A tryptophan on a β-strand lies at the centre of this site on a Pseudomonas ATP-dependent nuclease, flanked by loops and the start of a helix. Every structure here is computed, and each outcome reflects a predicted interface rather than a measurement.

Target sequence: MKIRKLKIKNFRGVRKLEWSLPKARIFCPIGKGDSSKSTILDAIRYAFHPQWNLTLSDSDFYQCKIDDSISIEVTIGDLVDDFCSLNKYGYYLRGWDRDALELTDEPDDHLENVLTIRFTVEKDLEPKWVVVCDRSPEGIPFEQADRNTVSVGLIVA

Starting minibinder sequence: PEYPSSEEVEYILMILIAQFIDEYIKKHPDEEIKPKWSIDDNGNQYLTINGTTYKIDPDNLTIVEA

A model of the two together, with the target as the first chain:
Amino acid sequence: MKIRKLKIKNFRGVRKLEWSLPKARIFCPIGKGDSSKSTILDAIRYAFHPQWNLTLSDSDFYQCKIDDSISIEVTIGDLVDDFCSLNKYGYYLRGWDRDALELTDEPDDHLENVLTIRFTVEKDLEPKWVVVCDRSPEGIPFEQADRNTVSVGLIVA
Amino acid sequence: PEYPSSEEVEYILMILIAQFIDEYIKKHPDEEIKPKWSIDDNGNQYLTINGTTYKIDPDNLTIVEA
Repeated sequence: MKIRKLKIKNFRGVRKLEWSLPKARIFCPIGKGDSSKSTILDAIRYAFHPQWNLTLSDSDFYQCKIDDSISIEVTIGDLVDDFCSLNKYGYYLRGWDRDALELTDEPDDHLENVLTIRFTVEKDLEPKWVVVCDRSPEGIPFEQADRNTVSVGLIVA
Repeated sequence: PEYPSSEEVEYILMILIAQFIDEYIKKHPDEEIKPKWSIDDNGNQYLTINGTTYKIDPDNLTIVEA
């Protein structure tokens, strides 16, 4: 599985970042320890944290403003077939144009199937992981086992 | 020791680019950041942030203004 797009809001020093990655071979260094000083790489780690007990503090919010919710959206492609099942996340599939680096909310036979994971932390400091699309912005829970699957699938061995 | 694989090279490049963007953000607080990592037809790699284009040198692991 590969990262196609990253959006970060109100996380540490990052007020707003929107980063569309090239179509080829973008690997996430989630499992490597030498990247621990990067806010961007930490954002990706948090979006796929395999444990529900991730601890956040006021210092993780932009300018320590806990009323401005943390939002990290990661759009993943090269999906495992299980994620595309209607029994799981199939209703949330979106389309990724690899040439234009553009996200569309509907899947298409000419576009790569992708899913968007939203990690949020509000002033109660409780992290939430959901699968979202514009058709259903409330989303559905992104399960812990599936967060672990993405975490392992993003590591290059 | 063996040569790094193309996957290992892309892993190192992701770290390099992410760290460069982190440093850019520290120097340009309150900007909305829409970095664009691109590859031209010759395989040259670039990072564009807010209208400034930087060339990525994967051999020397550097990013410099183009």

The 66-residue binder, which is the initial lead, lays its first helix across target Trp19, Pro29, Ile40 and Leu41, and its first strand alongside target Lys16 to Trp19. All mutations are in the binder.

## Design 1

Y11I, A18K, D22S and I25P, all in the first helix, give a much poorer predicted binder. No reliable pose emerges. Lys18 brings charge to a position facing target Ile40 and Leu41, and Pro25 may distort the helix. The shorter Ile11 and Ser22 may also give up contacts around target Pro29 and Ser38.

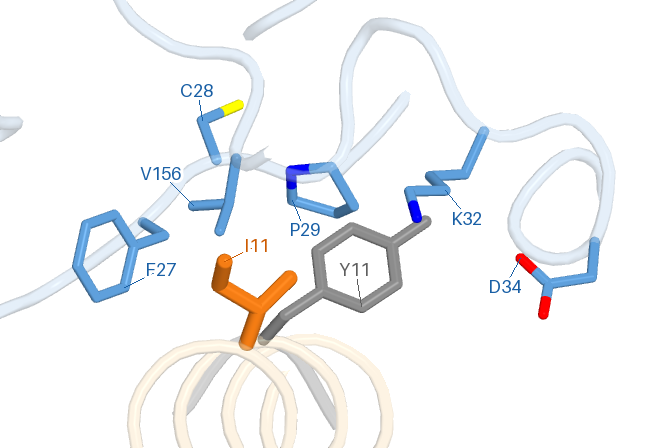
Y11I, laid onto the earlier pose, near target Phe27, Pro29 and Lys32, with the old side chain gray, the new one orange and target residues blue. The close-ups each come from a single predicted structure, whose polar contacts are dashed; the description keeps to bonds found in a majority of the models.

## Design 2

S6E leaves the ranking essentially unchanged. Ser6, early in the helix, has no consistent partner, whereas Glu6 forms a salt bridge with target Arg25, as does binder Glu10. These pairings apparently add little, and the mutation is not kept.

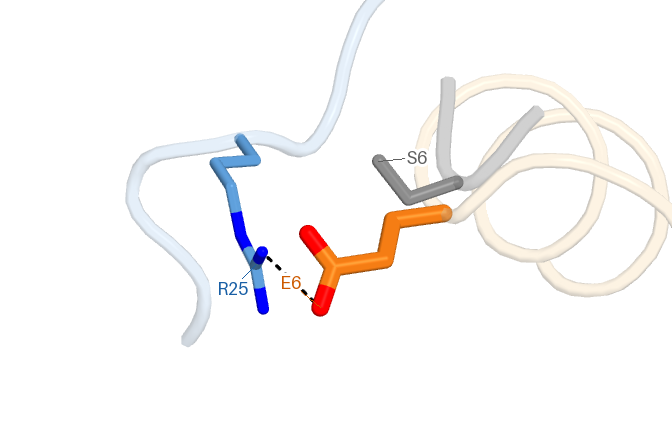
S6E beside target Arg25.

## Design 3

With D22E, I25D and P35Q, the predicted effect is negative. The binder cannot be placed with confidence, so the cause is uncertain. One candidate is Asp25, which puts charge near nonpolar target Val14 and Leu17, where isoleucine made light contact.

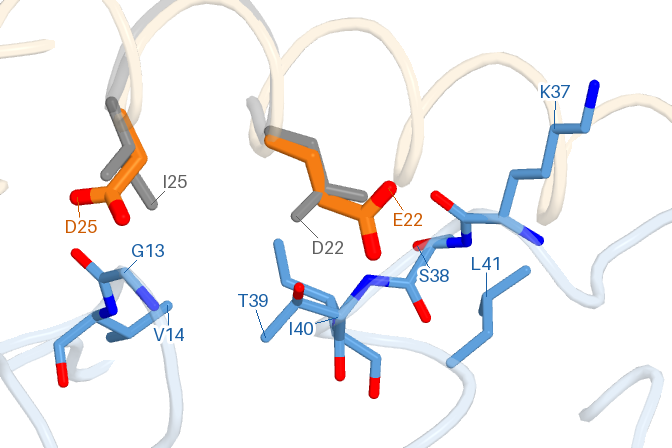
D22E and I25D, laid onto the earlier pose, near target Val14, Ser38 and Ile40.

## Design 4

I21M, D22Q and the loop mutation D30H rank far lower than the current lead. The pose is again unreliable. In the lead, Ile21 rests against target Trp19 and Ile40, while Asp22 and Asp30 hydrogen-bond to target Ser38 and Tyr62, respectively. Removing both acidic side chains may contribute.

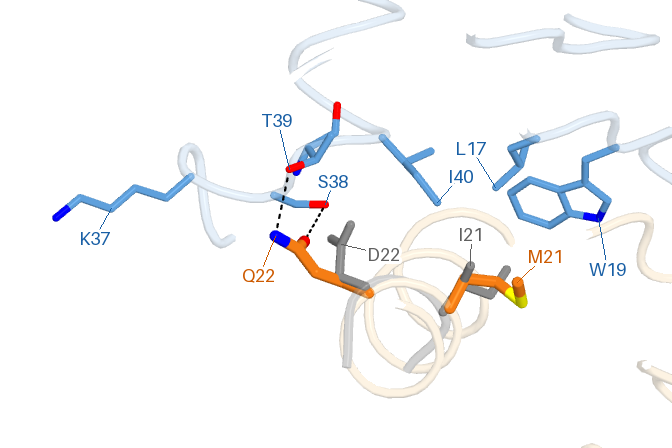
D22Q and I21M near target Trp19, Ser38 and Ile40.

## Design 5

The combination of S6D, E7L, I21R and P35D comes out far behind in the prediction. No dependable binding geometry is found. Ile21 and Pro35 both touch target Trp19 in the lead, so charged replacements plausibly suit this hydrophobic patch poorly.

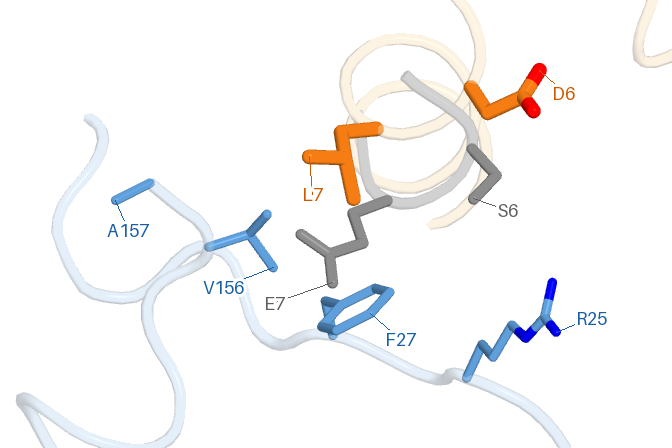
E7L and S6D, laid onto the earlier pose, near target Arg25 and Phe27.

## Design 6

P35A alone makes the modelled interaction much stronger. Pro35, in the first strand, lies against target Leu17 and Trp19 but has no amide hydrogen to donate. Ala35 keeps the Trp19 contact and forms backbone hydrogen bonds with target Glu18 and Ser20, extending the pairing between the strands, which likely explains the gain.

The helix also acquires contacts: Ala18 with target Trp19, Ile21 with target Leu17, and Glu7 with target Arg25 through a salt bridge. This design becomes the current lead.

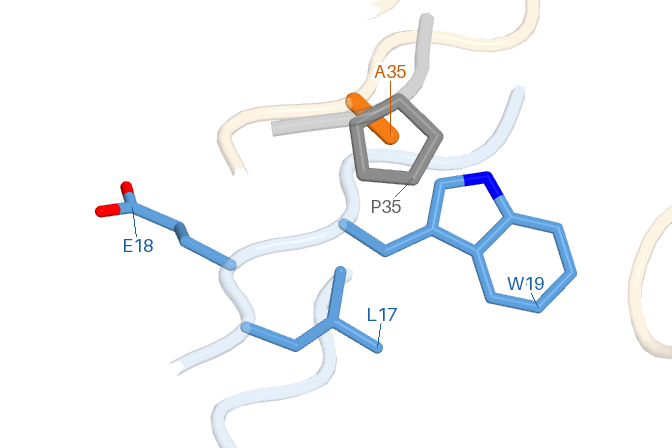
P35A beside target Leu17, Glu18 and Trp19.

## Design 7

E10A, I33V and S38T together yield a better predicted binder. Val33, in the first strand, retains isoleucine's backbone bonds to target Lys16 and Glu18 and its contact with target Leu17. Ala10 largely withdraws from target Arg25, and binder Thr38, like serine, only grazes target Leu101.

These contacts do not explain the gain, although alanine favors helices and threonine favors strands. All three mutations are carried forward.

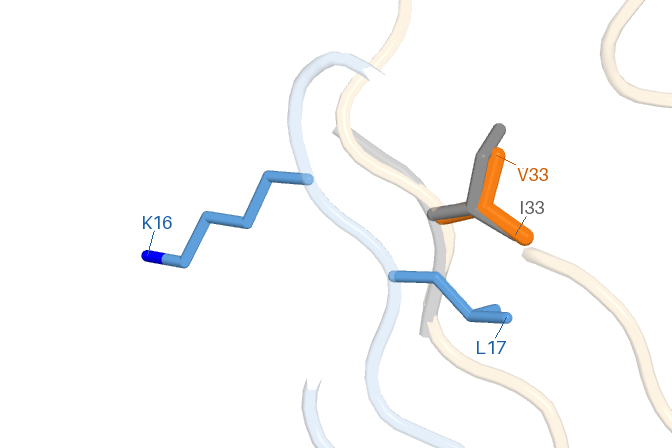
I33V beside target Lys16 and Leu17.

## Design 8

For E32D, the predicted effect is neutral. The shorter loop residue still touches target Lys16, but its salt bridge moves from Lys16 to target Arg15. Either acid seems adequate beside this basic pair, and the lead keeps Glu32.

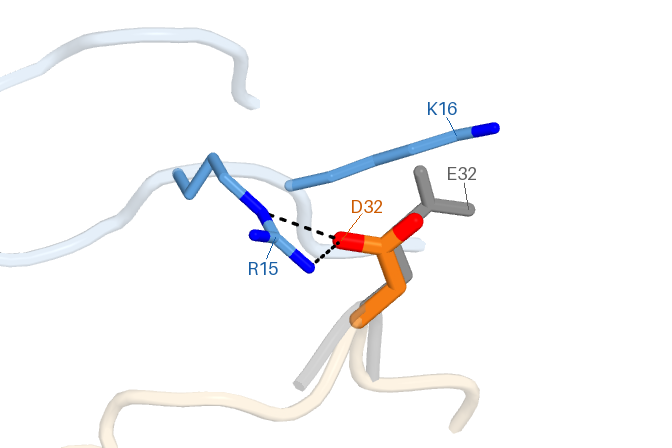
E32D beside target Arg15 and Lys16.

## Design 9

I17M, I25M and K34R rank far lower. Met17 still meets target Trp19, Met25 reaches beyond target Val14 to Leu17 and Ile40, and Arg34 in the strand gains a salt bridge with target Glu18. However, binder Asp22 loses its hydrogen bond to the target Ile40 backbone. That loss may outweigh the additions, though the cause is not isolated.

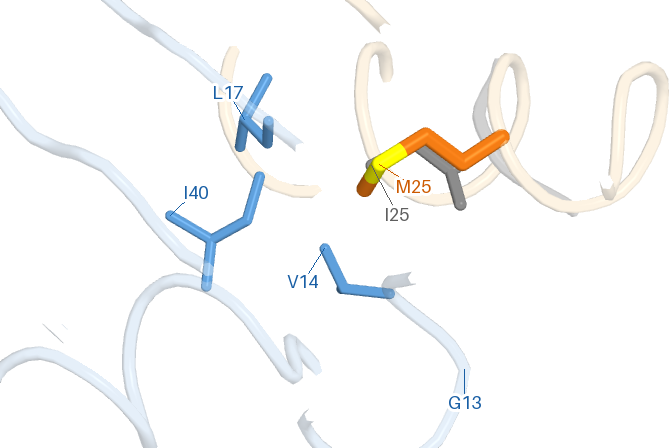
I25M near target Val14, Leu17 and Ile40.

## Design 10

The modelled interaction becomes much weaker with M14L, A18G and D22E. Leu14 loses target Leu21, while Gly18 loses target Leu41 and only brushes Trp19 and Ile40. Glu22 preserves the aspartate's hydrogen bonds, but binder Ile15 and Pro29 separate from target Pro29 and Tyr62, respectively. Glycine is a plausible cause, since it leaves hydrophobic surface uncovered and destabilizes helices.

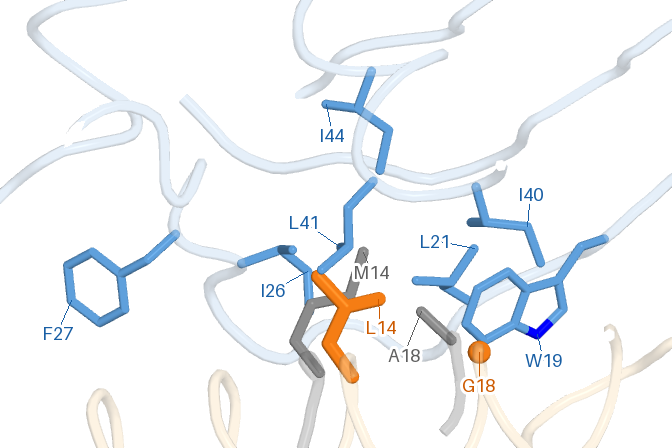
M14L and A18G near target Trp19, Leu21, Ile40 and Leu41.

## Design 11

D22Y, P29V, V33Q and L47F have a strongly negative predicted effect. Tyr22 turns toward target Gly13 and Val14, abandoning the hydrogen bonds to target Ser38 and the Thr39 and Ile40 backbone. Those bonds, at the start of a target helix, probably favor an acidic acceptor.

Binder Val29 also loses the backbone bond to target Tyr62, and Ala18 leaves target Trp19. Gln33 maintains the strand pairing, and Phe47 in the second strand remains marginal.

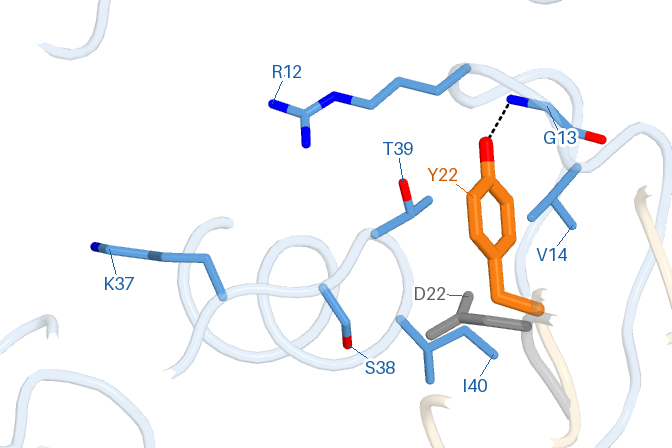
D22Y near target Gly13, Val14, Ser38 and Thr39.

## Design 12

With E2P, Y11R, A18V and D22E, the design comes out ahead in the prediction. Arg11 exchanges tyrosine's contact with target Pro29 for contact with target Phe27 and a salt bridge to Asp34. Val18 presents more hydrophobic surface to the same target residues, Trp19, Ile40 and Leu41. Glu22 keeps the hydrogen bonds and adds side-chain contact with target Thr39.

Pro2 stays clear of the interface, and Met14 loses target Leu21 and Ile26. No single mutation can be credited, and all four enter the current lead.

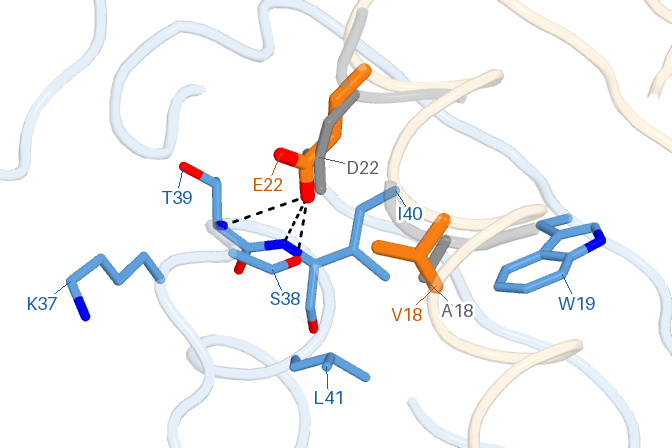
D22E and A18V near target Trp19, Ser38, Thr39, Ile40 and Leu41.

## Design 13

E7Y, E22D, D30E and E31D produce a poorer predicted binder. Asp22 holds target Ser38 but loses the bonds to the Thr39 and Ile40 backbone. Tyr7 moves from target Phe27 to Cys28 and Pro29, Glu30 loses the bond to target Tyr62, and Asp31 stays peripheral.

Binder Ala10 gains target Ile26, but Met14 leaves target Trp19, and both Met14 and Ile15 leave target Pro29, suggesting a displaced helix.

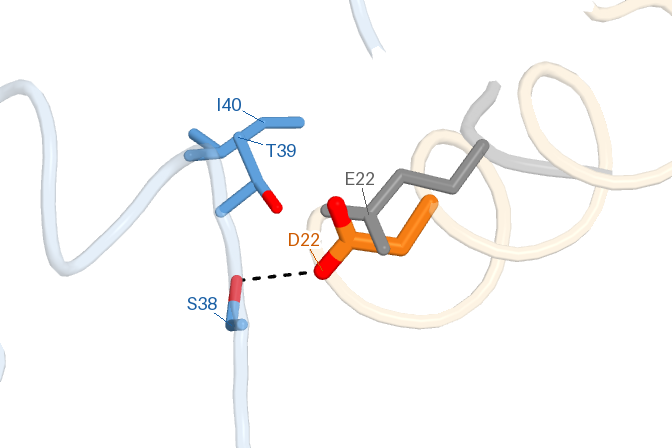
E22D beside target Ser38, Thr39 and Ile40.

## Design 14

V9K, I15A and D30E rank about level with the current lead. Position 9 has no lasting partner either way. Ala15 nearly loses target Pro29, Glu30 gives up the target Tyr62 bond, and Met14 gains target Cys28. The lost contacts appear dispensable in this combination, which is not retained.

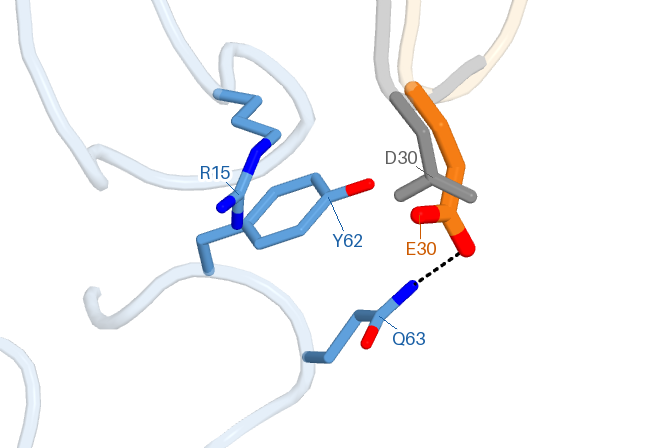
D30E near target Arg15, Tyr62 and Gln63.

## Design 15

N60K makes no appreciable difference to the modelled interaction. Neither side chain at this loop position engages the target, consistent with the added charge having little effect. The lead keeps Asn60.

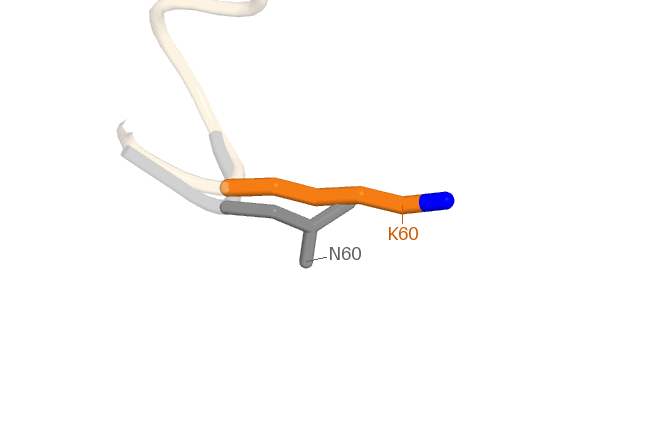
N60K, with no target residue close enough to be drawn.

## Design 16

R11Y, E22A and I25W come out far behind in the prediction. The pose is too uncertain to interpret. Tyr11 cannot form the salt bridge with target Asp34, Ala22 has no side-chain acceptor for the target Ser38 region, and Trp25 may crowd target Val14. Earlier leads accommodate Tyr11, which makes the other two mutations likelier causes.

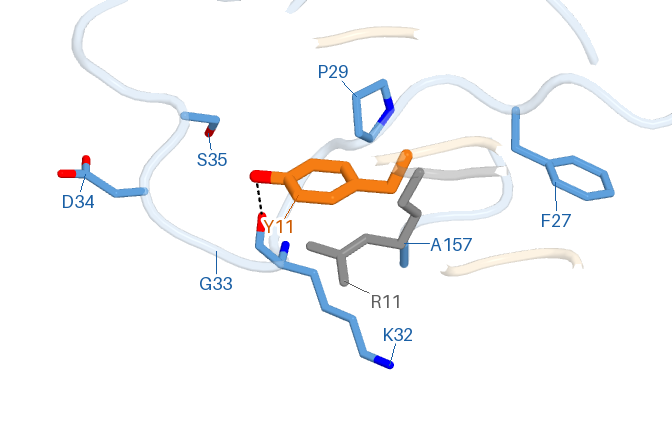
R11Y near target Phe27, Pro29 and Asp34.

## Design 17

W37E ranks lower than the current lead. Trp37, in the first strand, covers target Trp19, Leu21, Pro22 and Ile26. Glu37 keeps the Pro22 contact and the backbone bond to target Ser20, and gains a salt bridge with target Arg25, but releases the other hydrophobic contacts.

Binder Arg11, Met14 and Ile15 also lose target Asp34, Trp19 and Pro29, respectively. The indole therefore seems to help seat the helix as well as cover the patch.

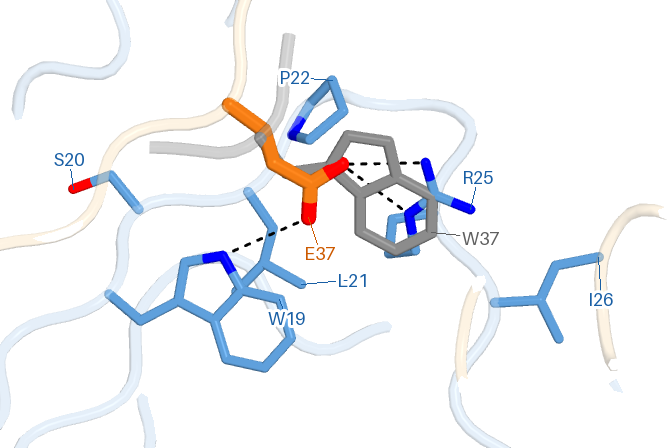
W37E near target Trp19, Leu21, Pro22, Arg25 and Ile26.

## What the target favors

Design 12 is the best overall, with a confidently modelled interface and a far higher predicted ranking than the start. It carries E2P, E10A, Y11R, A18V, D22E, I33V, P35A and S38T.

Final sequence: PPYPSSEEVARILMILIVQFIEEYIKKHPDEEVKAKWTIDDNGNQYLTINGTTYKIDPDNLTIVEA

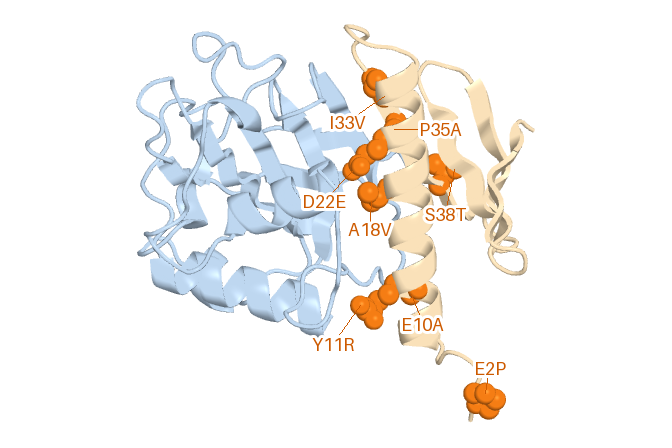
The final complex, with the target pale blue, the binder pale orange and side chains that differ from the start as orange spheres.

The predictions favor a binder strand paired with target Lys16, Glu18 and Ser20 through positions 33, 35 and 37, with alanine rather than proline at 35 and tryptophan rather than glutamate at 37. These two preferences rest on single mutations, whereas the helix preferences are inferred from combinations.

On the helix, the predictions favor hydrophobic Met14, Ile17, Val18 and Ile21 around target Trp19, with Ile25 against target Val14. They also favor an acid at position 22, glutamate in the best design, accepting hydrogen bonds from target Ser38 and the Thr39 and Ile40 backbone. Binder Arg11 complements target Asp34, while positions 6, 32 and 60 tolerate the changes tried.

Designs that put charge on the hydrophobic face, introduce glycine or proline into the helix, or remove the acid at 22 all rank lower. Extra salt bridges at the rim are not predicted to make up for lost central contacts.